Biochemist: What surface does this nanobody cover on its target, a VapC family toxin from a type II toxin-antitoxin system of an unclassified Ekhidna?

The target sequence is: MEKNNLLIDSQILIWSQHEPEKLSKKARDFLLDDRLIKWVSVVSIWELTVKITKGTLKFDFNWNHLFENQPFELLKVEVNHIDKTRTLPFIHKDPFDRLLIAQSIVEGIPLITSDKQIQLYDFPHFKA

The starting nanobody is: EVQLVESGGGLVQAGGSLRLSCVASGITVSRNTLAWYRQPPGNERDWVATITIYSTRYADSVKGRFTVSRDNAKNTLYLQMNSLEPEDTATYYCWDYWRDIWGQGTLVTVSS

Co-folded model of the target and the binder:
Amino acid sequence: MEKNNLLIDSQILIWSQHEPEKLSKKARDFLLDDRLIKWVSVVSIWELTVKITKGTLKFDFNWNHLFENQPFELLKVEVNHIDKTRTLPFIHKDPFDRLLIAQSIVEGIPLITSDKQIQLYDFPHFKA
Amino acid sequence: EVQLVESGGGLVQAGGSLRLSCVASGITVSRNTLAWYRQPPGNERDWVATITIYSTRYADSVKGRFTVSRDNAKNTLYLQMNSLEPEDTATYYCWDYWRDIWGQGTLVTVSS
Repeated sequence: MEKNNLLIDSQILIWSQHEPEKLSKKARDFLLDDRLIKWVSVVSIWELTVKITKGTLKFDFNWNHLFENQPFELLKVEVNHIDKTRTLPFIHKDPFDRLLIAQSIVEGIPLITSDKQIQLYDFPHFKA
Repeated sequence: EVQLVESGGGLVQAGGSLRLSCVASGITVSRNTLAWYRQPPGNERDWVATITIYSTRYADSVKGRFTVSRDNAKNTLYLQMNSLEPEDTATYYCWDYWRDIWGQGTLVTVSS
């Protein structure tokens, strides 16, 4: 289906909130396109929260601000997303990224990513 | 309607200081991502600084010399420029990231 949807990976989300000058022109144009629904997965929220709790990520997030004041929608995790990870090639080992790829495939929502390993998977995605 | 209006540009000697203002209407500066960019004569726009609800970031070329601040009561974004050099000569623009709205710019000329 030709829905105007875009799934945002964790790095693109970090840049959009903290370092927007690091976004490529292409990534910025996608994020600013009002015709696209920009989805942020609960998986990304979970991944970032784990890193903040461990002290390995220096950036914080205000999730209420993001969903209430910026053009993002929340994508929840479903069992069929998780089940899809069983058939993904082991190119990328990080379970957060693997689940994000699986969500993109199951929901038919293209993923925008700067991660070279994610880009090796055979699914619709945009290089950031 | 969102508008950004820059002011405070002018001619200044090298080593001098200048404060630019960006007055916003239609948005609240404290709740939005805003940036300063500059366009040297005959060149493309260069990123100078970004302020978000979380923090402020600076280009390496201005770090330590330039400071971004906000006055929420006046809904105004400031750029304090110290230790100015001729390479800082440019038109300075204020930018609203999420609305992709630019001000008209204010010219800064730094003479040696």

Structural biologist: It covers a patch of helices and loops, mainly within target Ser16 to Leu32 and Asp60 to Phe72, where charged and hydrophobic side chains mingle. Numbering runs sequentially along each chain, without an antibody scheme. The structures are predictions, and every binding outcome is computed from them rather than measured.

Biochemist: The first trial takes binder tyrosine 54 to arginine and arginine 57 to glutamate. What do those residues touch, and what happens?

Structural biologist: Both sit in CDR2. Tyr54 lies against target Gln17, His18, Asp60, Phe61 and Asn62, hydrogen bonding to the Asn62 backbone. Arg57 forms salt bridges with target Glu19 and Glu21, close to the like-charged Lys22. The variant is predicted to bind much more weakly and has no reliable pose. A glutamate facing two others probably suffers repulsion, though losing the ring could matter as much.

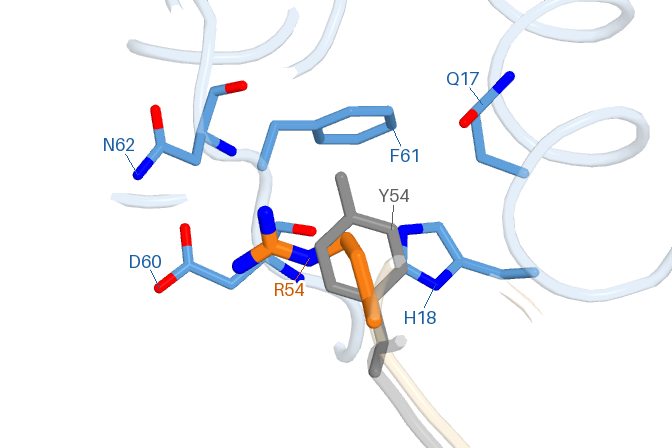
Binder tyrosine 54 to arginine, with the old side chain gray, the new one orange, and target Gln17, His18, Asp60, Phe61 and Asn62 blue. Each close-up shows one of several predicted models, with close polar atoms joined by dashes; the text goes by what most predictions agree on, which may be fewer bonds.

Biochemist: What about tyrosine 54 to serine with arginine 57 to phenylalanine?

Structural biologist: The same ring contacts and salt bridges are at stake. By the score, this is far inferior to the incumbent, our best design so far, which is still the starting sequence. No dependable pose emerges, but serine is presumably too small to replace the ring, and phenylalanine cannot pair with acids.

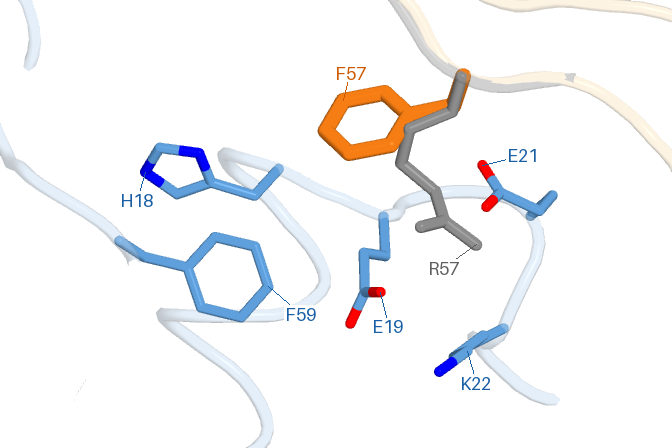
Binder arginine 57 to phenylalanine, laid onto the earlier pose near target Glu19, Glu21 and Lys22.

Biochemist: And threonine 33 to tyrosine with tyrosine 54 to threonine?

Structural biologist: Thr33 in CDR1 grazes target Pro20, while Tyr54 spans both stretches of the patch. The model finds this variant much less likely to bind and cannot place it with confidence. Keeping Arg57 is therefore not enough; either the missing ring or crowding at position 33 could be responsible.

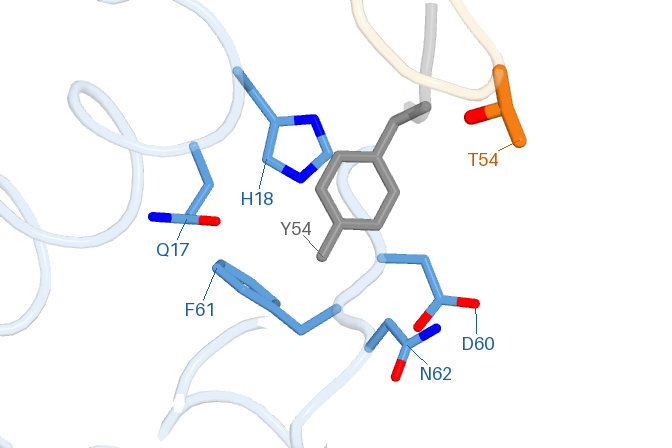
Binder tyrosine 54 to threonine, overlaid on the earlier pose beside target Gln17, His18 and Phe61.

Biochemist: How does threonine 52 to tyrosine fare alongside aspartate 100 to glutamate?

Structural biologist: Thr52 in CDR2 brushes target Gln17 and His18, and Asp100 in CDR3 rests on target Leu32. The pair is computed to be strongly unfavorable. With no trustworthy pose, I can only suspect that a large ring lacks room at position 52.

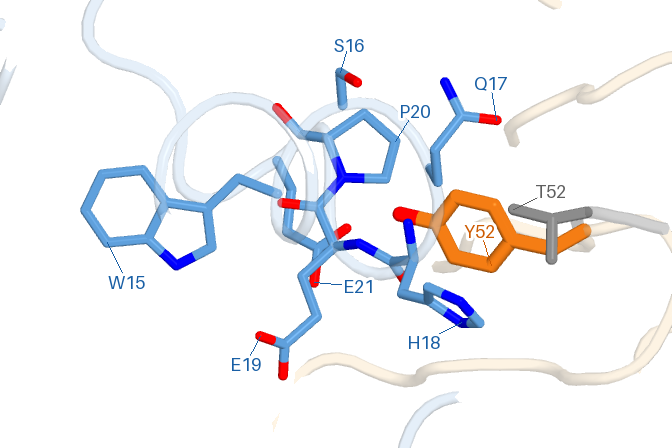
Binder threonine 52 to tyrosine, placed on the earlier pose against target Trp15 through Glu21.

Biochemist: Suppose asparagine 32 goes to glutamine and tyrosine 97 to phenylalanine.

Structural biologist: Asn32 in CDR1 has no consistent target contact, while Tyr97 in CDR3 sits against target Pro20, Leu23 and Arg28. This variant is predicted to bind more tightly and becomes the incumbent. Phe97 keeps the same partners, Gln32 still has none, and binder Arg31 loses its hydrogen bond to target Asn69. Dropping a hydroxyl may suit this largely nonpolar spot, but the two mutations are not separated.

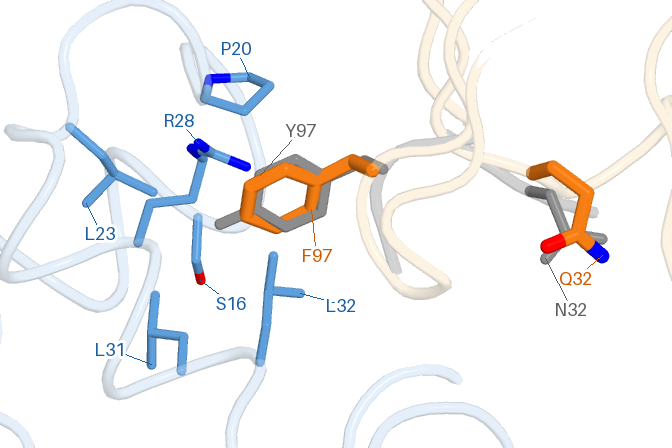
Binder tyrosine 97 to phenylalanine and asparagine 32 to glutamine, with target Pro20, Leu23 and Arg28.

Biochemist: From there, what comes of threonine 28 to aspartate and arginine 31 to leucine?

Structural biologist: In CDR1, Thr28 makes no steady contact, and Arg31 now only skims target Asn62 and His65. The pair is expected to enhance affinity, so both are carried forward. Asp28 remains without a partner, and binder Leu31 lightly touches target His65 and Asn69. In CDR3, Phe97 gains contact with target Leu32, and Trp98 with target Leu31. The nanobody may seat differently, though the local contacts explain little.

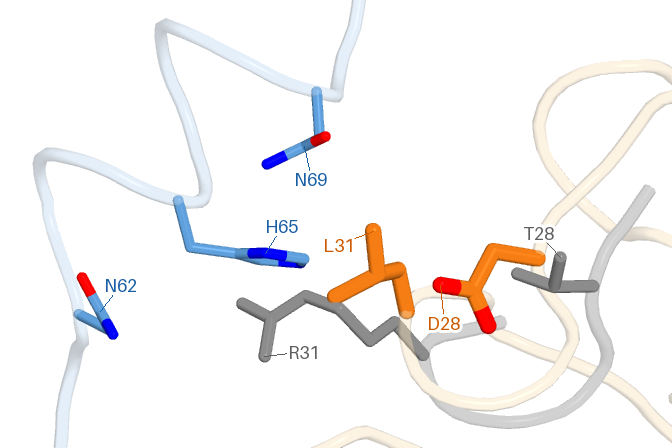
Binder arginine 31 to leucine and threonine 28 to aspartate, with target Asn62, His65 and Asn69.

Biochemist: Next are threonine 33 to valine and threonine 52 to serine.

Structural biologist: These threonines make only glancing contacts, Thr33 with target Pro20 and Thr52 with target Gln17 and His18. By the score, the variant is far inferior. Val33 still grazes Pro20, Ser52 brushes only Gln17, and binder Leu31 settles against target His65. Such small shifts do not explain so large a drop. Perhaps the threonines help shape their loops.

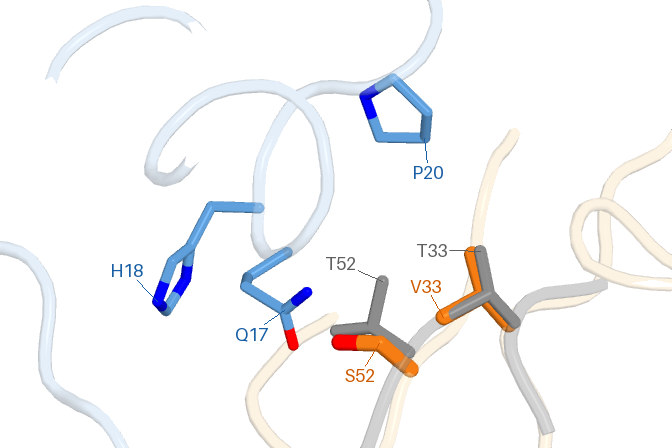
Binder threonine 33 to valine and threonine 52 to serine, with target Gln17, His18 and Pro20.

Biochemist: What of tryptophan 95 to tyrosine and tryptophan 98 to threonine, both in CDR3?

Structural biologist: Trp95 leans on target Arg28, and Trp98 contacts target Ser16, Leu31, Gln70, Pro71 and Phe72. Much weaker binding is predicted, with no convincing pose. Threonine could hardly cover the surface that an indole ring does, although the mutation at 95 may contribute.

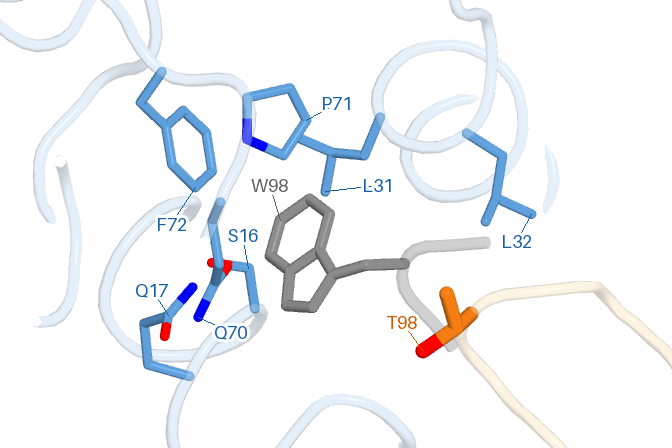
Binder tryptophan 98 to threonine, among target Ser16, Leu31, Gln70, Pro71 and Phe72.

Biochemist: And threonine 33 to isoleucine with aspartate 100 to asparagine?

Structural biologist: Thr33 just reaches target Pro20, and Asp100 lies on target Leu32. This combination is computed to be unfavorable. Ile33 packs against target Gln17 and Pro20, and Asn100 keeps the Leu32 contact. Binder Leu31 also meets target His65, and Trp98 hydrogen bonds to target Gln70. The added contacts do not account for the decline.

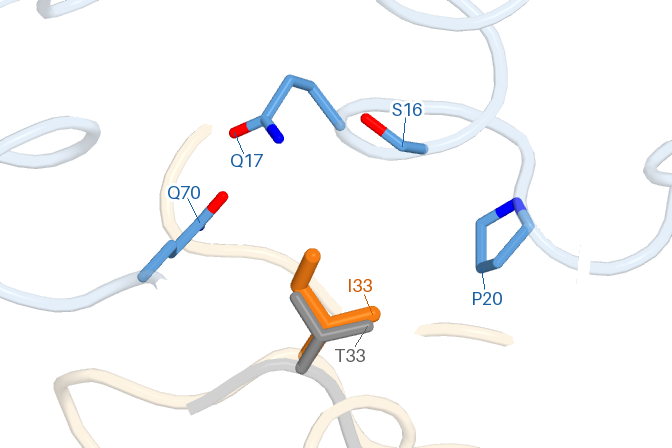
Binder threonine 33 to isoleucine, near target Ser16, Gln17, Pro20 and Gln70.

Biochemist: What if threonine 33 to isoleucine comes with arginine 57 to histidine?

Structural biologist: That involves the light touch on target Pro20 and the salt bridges to target Glu19 and Glu21. The pair is expected to reduce affinity. Binder Ile33, Leu31 and Trp98 gain the same contacts as in the previous trial, and Thr52 presses on target His18. His57 touches target Glu19 and hydrogen bonds to Glu21 and the His18 backbone, but the salt bridges vanish. Lost charge pairing is a plausible cost, though Ile33 is common to both trials.

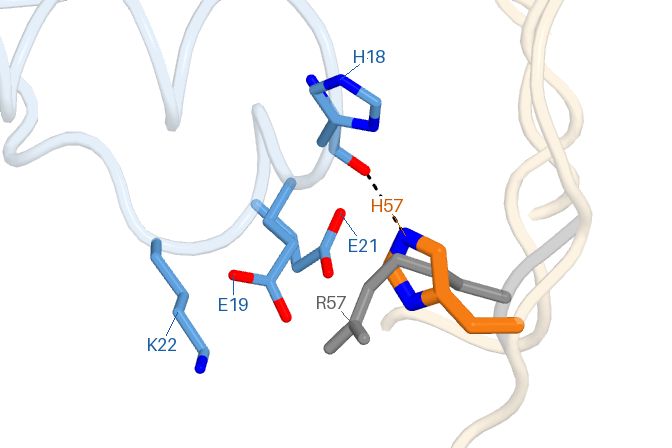
Binder arginine 57 to histidine, beside target His18, Glu19, Glu21 and Lys22.

Biochemist: How about threonine 52 to isoleucine and aspartate 100 to glutamate?

Structural biologist: Thr52 sits at the edge of target Gln17 and His18, with Asp100 against target Leu32. Binding is much less likely, by the model, and the pose is uncertain. Position 52 may need threonine's particular size and hydroxyl. However, Glu100 accompanies both the tyrosine and the isoleucine there, so it could share the blame.

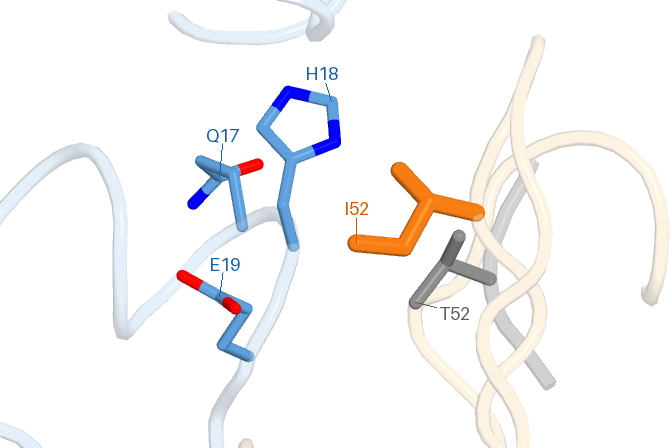
Binder threonine 52 to isoleucine, next to target Gln17, His18 and Glu19.

Biochemist: What follows from binder aspartate 28 to threonine and leucine 31 to lysine?

Structural biologist: Asp28 has no regular partner, and binder Leu31 skims target His65 and Asn69. The variant is predicted to bind more weakly. Thr28 makes no steady contact, Lys31 only grazes His65, and the contacts of Phe97 with target Leu32 and Trp98 with target Leu31 disappear. This roughly reverses the earlier gain, suggesting a preference for Asp28, an uncharged residue at 31, or both.

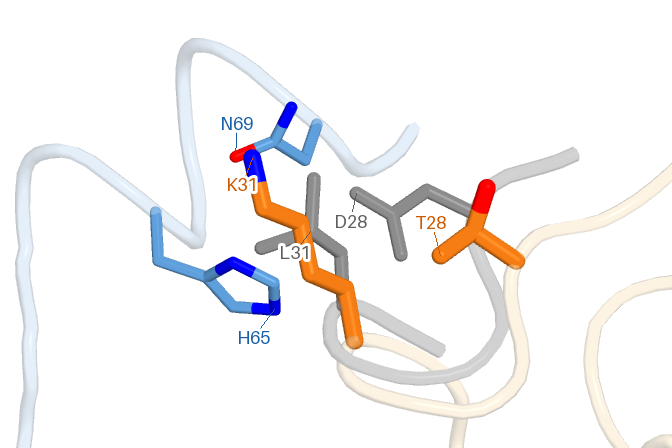
Binder leucine 31 to lysine and aspartate 28 to threonine, with target His65 and Asn69.

Biochemist: And tyrosine 54 to glutamine with arginine 57 to lysine?

Structural biologist: Tyr54 bridges the target segments around His18 and Phe61, and Arg57 pairs with the two target glutamates. These mutations are expected to reduce affinity sharply, and no clear pose is found. Since lysine preserves the charge, I infer that the aromatic ring, arginine's forked hydrogen-bonding group, or both are needed as well.

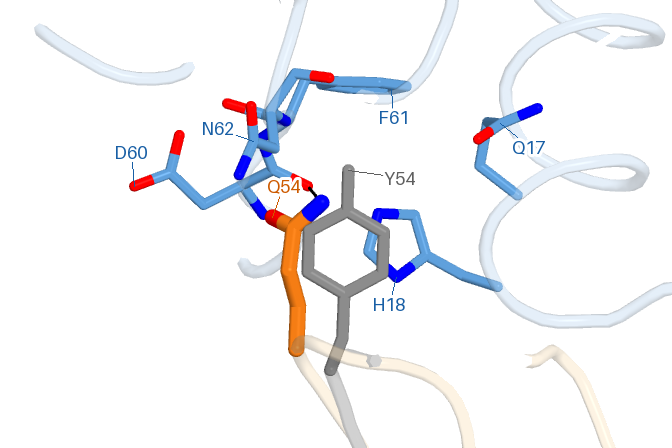
Binder tyrosine 54 to glutamine, with target Gln17, His18, Asp60, Phe61 and Asn62.

Biochemist: Then there is threonine 52 to asparagine with phenylalanine 97 to threonine.

Structural biologist: Thr52 lightly meets target Gln17 and His18, while Phe97 nestles among target Pro20, Leu23, Arg28 and Leu32. The result is computed to be highly unfavorable, without a credible pose. A small polar residue at 97 probably leaves that hydrophobic surface uncovered, although position 52 is again a suspect.

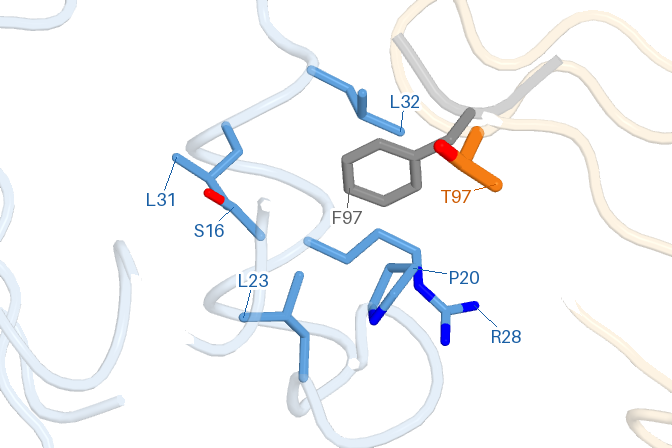
Binder phenylalanine 97 to threonine, superimposed on the earlier pose with target Pro20, Leu23, Arg28 and Leu32.

Biochemist: What do isoleucine 53 to proline and arginine 57 to alanine do?

Structural biologist: Ile53 in CDR2 rests on target His65, and Arg57 engages target Glu19 and Glu21. The score puts this variant far below the incumbent. Pro53 retains the His65 contact, but Ala57 scarcely reaches Glu21, and Phe97 loses target Leu32. The missing salt bridges are a likely cause, and proline may also strain the loop.

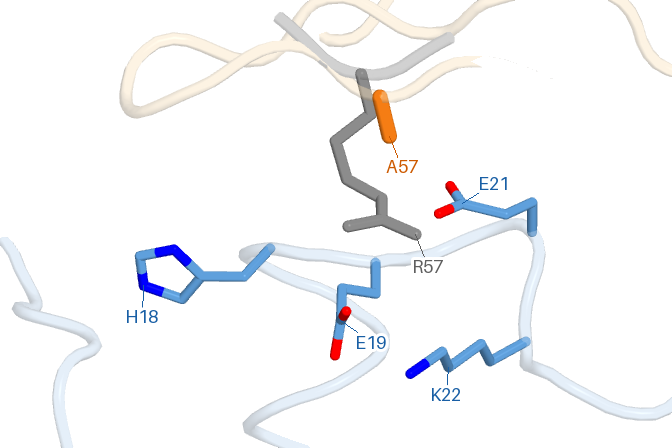
Binder arginine 57 to alanine, near target His18, Glu19, Glu21 and Lys22.

Biochemist: How about serine 55 to asparagine with aspartate 100 to asparagine?

Structural biologist: Ser55 in CDR2 has no stable contact, and Asp100 touches target Leu32. This design is superior by the score and becomes the incumbent. Asn55 hydrogen bonds to the backbone of target His18, and Asn100 stays on Leu32. Binder Leu31 packs against target His65, while binder Thr50 loses a hydrogen bond to target Glu21. The new backbone bond may help, as may a neutral amide beside leucine, though Asn100 brings no net gain when paired with Ile33.

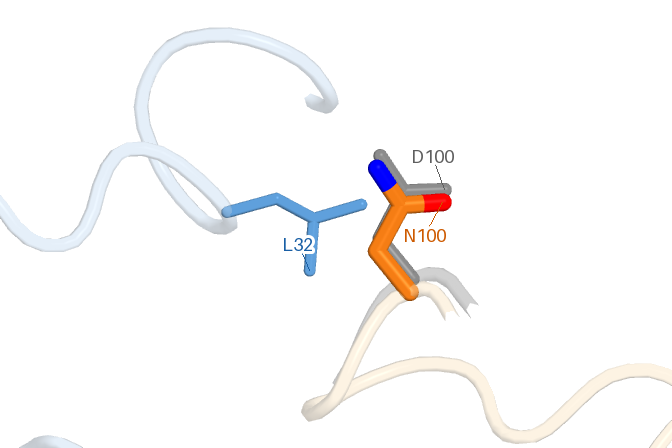
Binder aspartate 100 to asparagine, beside target Leu32.

Biochemist: And binder glutamine 32 to arginine with asparagine 100 to aspartate?

Structural biologist: Gln32 lacks a steady partner, and Asn100 lies against target Leu32. The model makes this variant less likely to bind, so the incumbent stands. Arg32 brushes target Asn69, and Asp100 keeps the Leu32 contact. Restoring a charge beside leucine may be costly, but so may the new arginine.

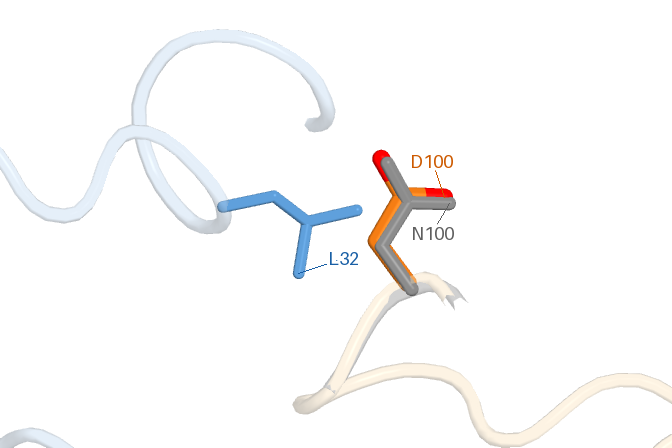
Binder asparagine 100 to aspartate, beside target Leu32.

Biochemist: Which design comes out best overall?

Structural biologist: The one carrying binder Asp28, Leu31, Gln32, Asn55, Phe97 and Asn100. It is predicted to bind much more tightly than the start, with a confidently modelled interface.

Its sequence is: EVQLVESGGGLVQAGGSLRLSCVASGIDVSLQTLAWYRQPPGNERDWVATITIYNTRYADSVKGRFTVSRDNAKNTLYLQMNSLEPEDTATYYCWDFWRNIWGQGTLVTVSS

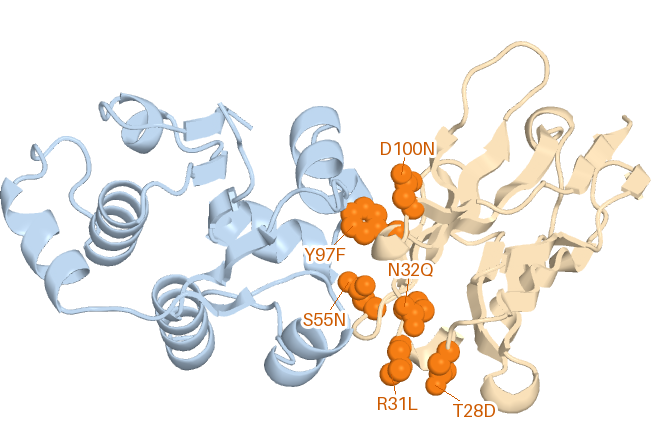
The whole final complex, with the target pale blue, the binder pale orange, and side chains that differ from the start as orange spheres.

Biochemist: So what does this target want from a binder?

Structural biologist: The predictions favor aromatic packing supported by charge pairing. In CDR2, that means Tyr54 spanning target Gln17, His18 and Asp60 to Asn62, with Arg57 facing target Glu19 and Glu21. In CDR3, it means Trp95 on target Arg28 and Leu32, Phe97 on those and on Pro20 and Leu23, and Trp98 reaching target Ser16, Leu31 and Gln70 to Phe72.

Around that core, they favor nonpolar binder Leu31 and Ile53 against target His65, an amide at 55 for the target His18 backbone, and a neutral Asn100 by target Leu32. Framework Trp47 and Thr50 cover target Glu21 and Pro20 but are never varied, and binder Asp28 and Gln32 come along without steady contacts.

They disfavor shrinking the aromatic residues to small or polar ones, replacing Arg57, and disturbing Thr33 or Thr52, even conservatively. Variants with lysine at 31, arginine at 32 or glutamate at 100 are also inferior by the score. Because every trial pairs two mutations, each single-position preference remains an inference.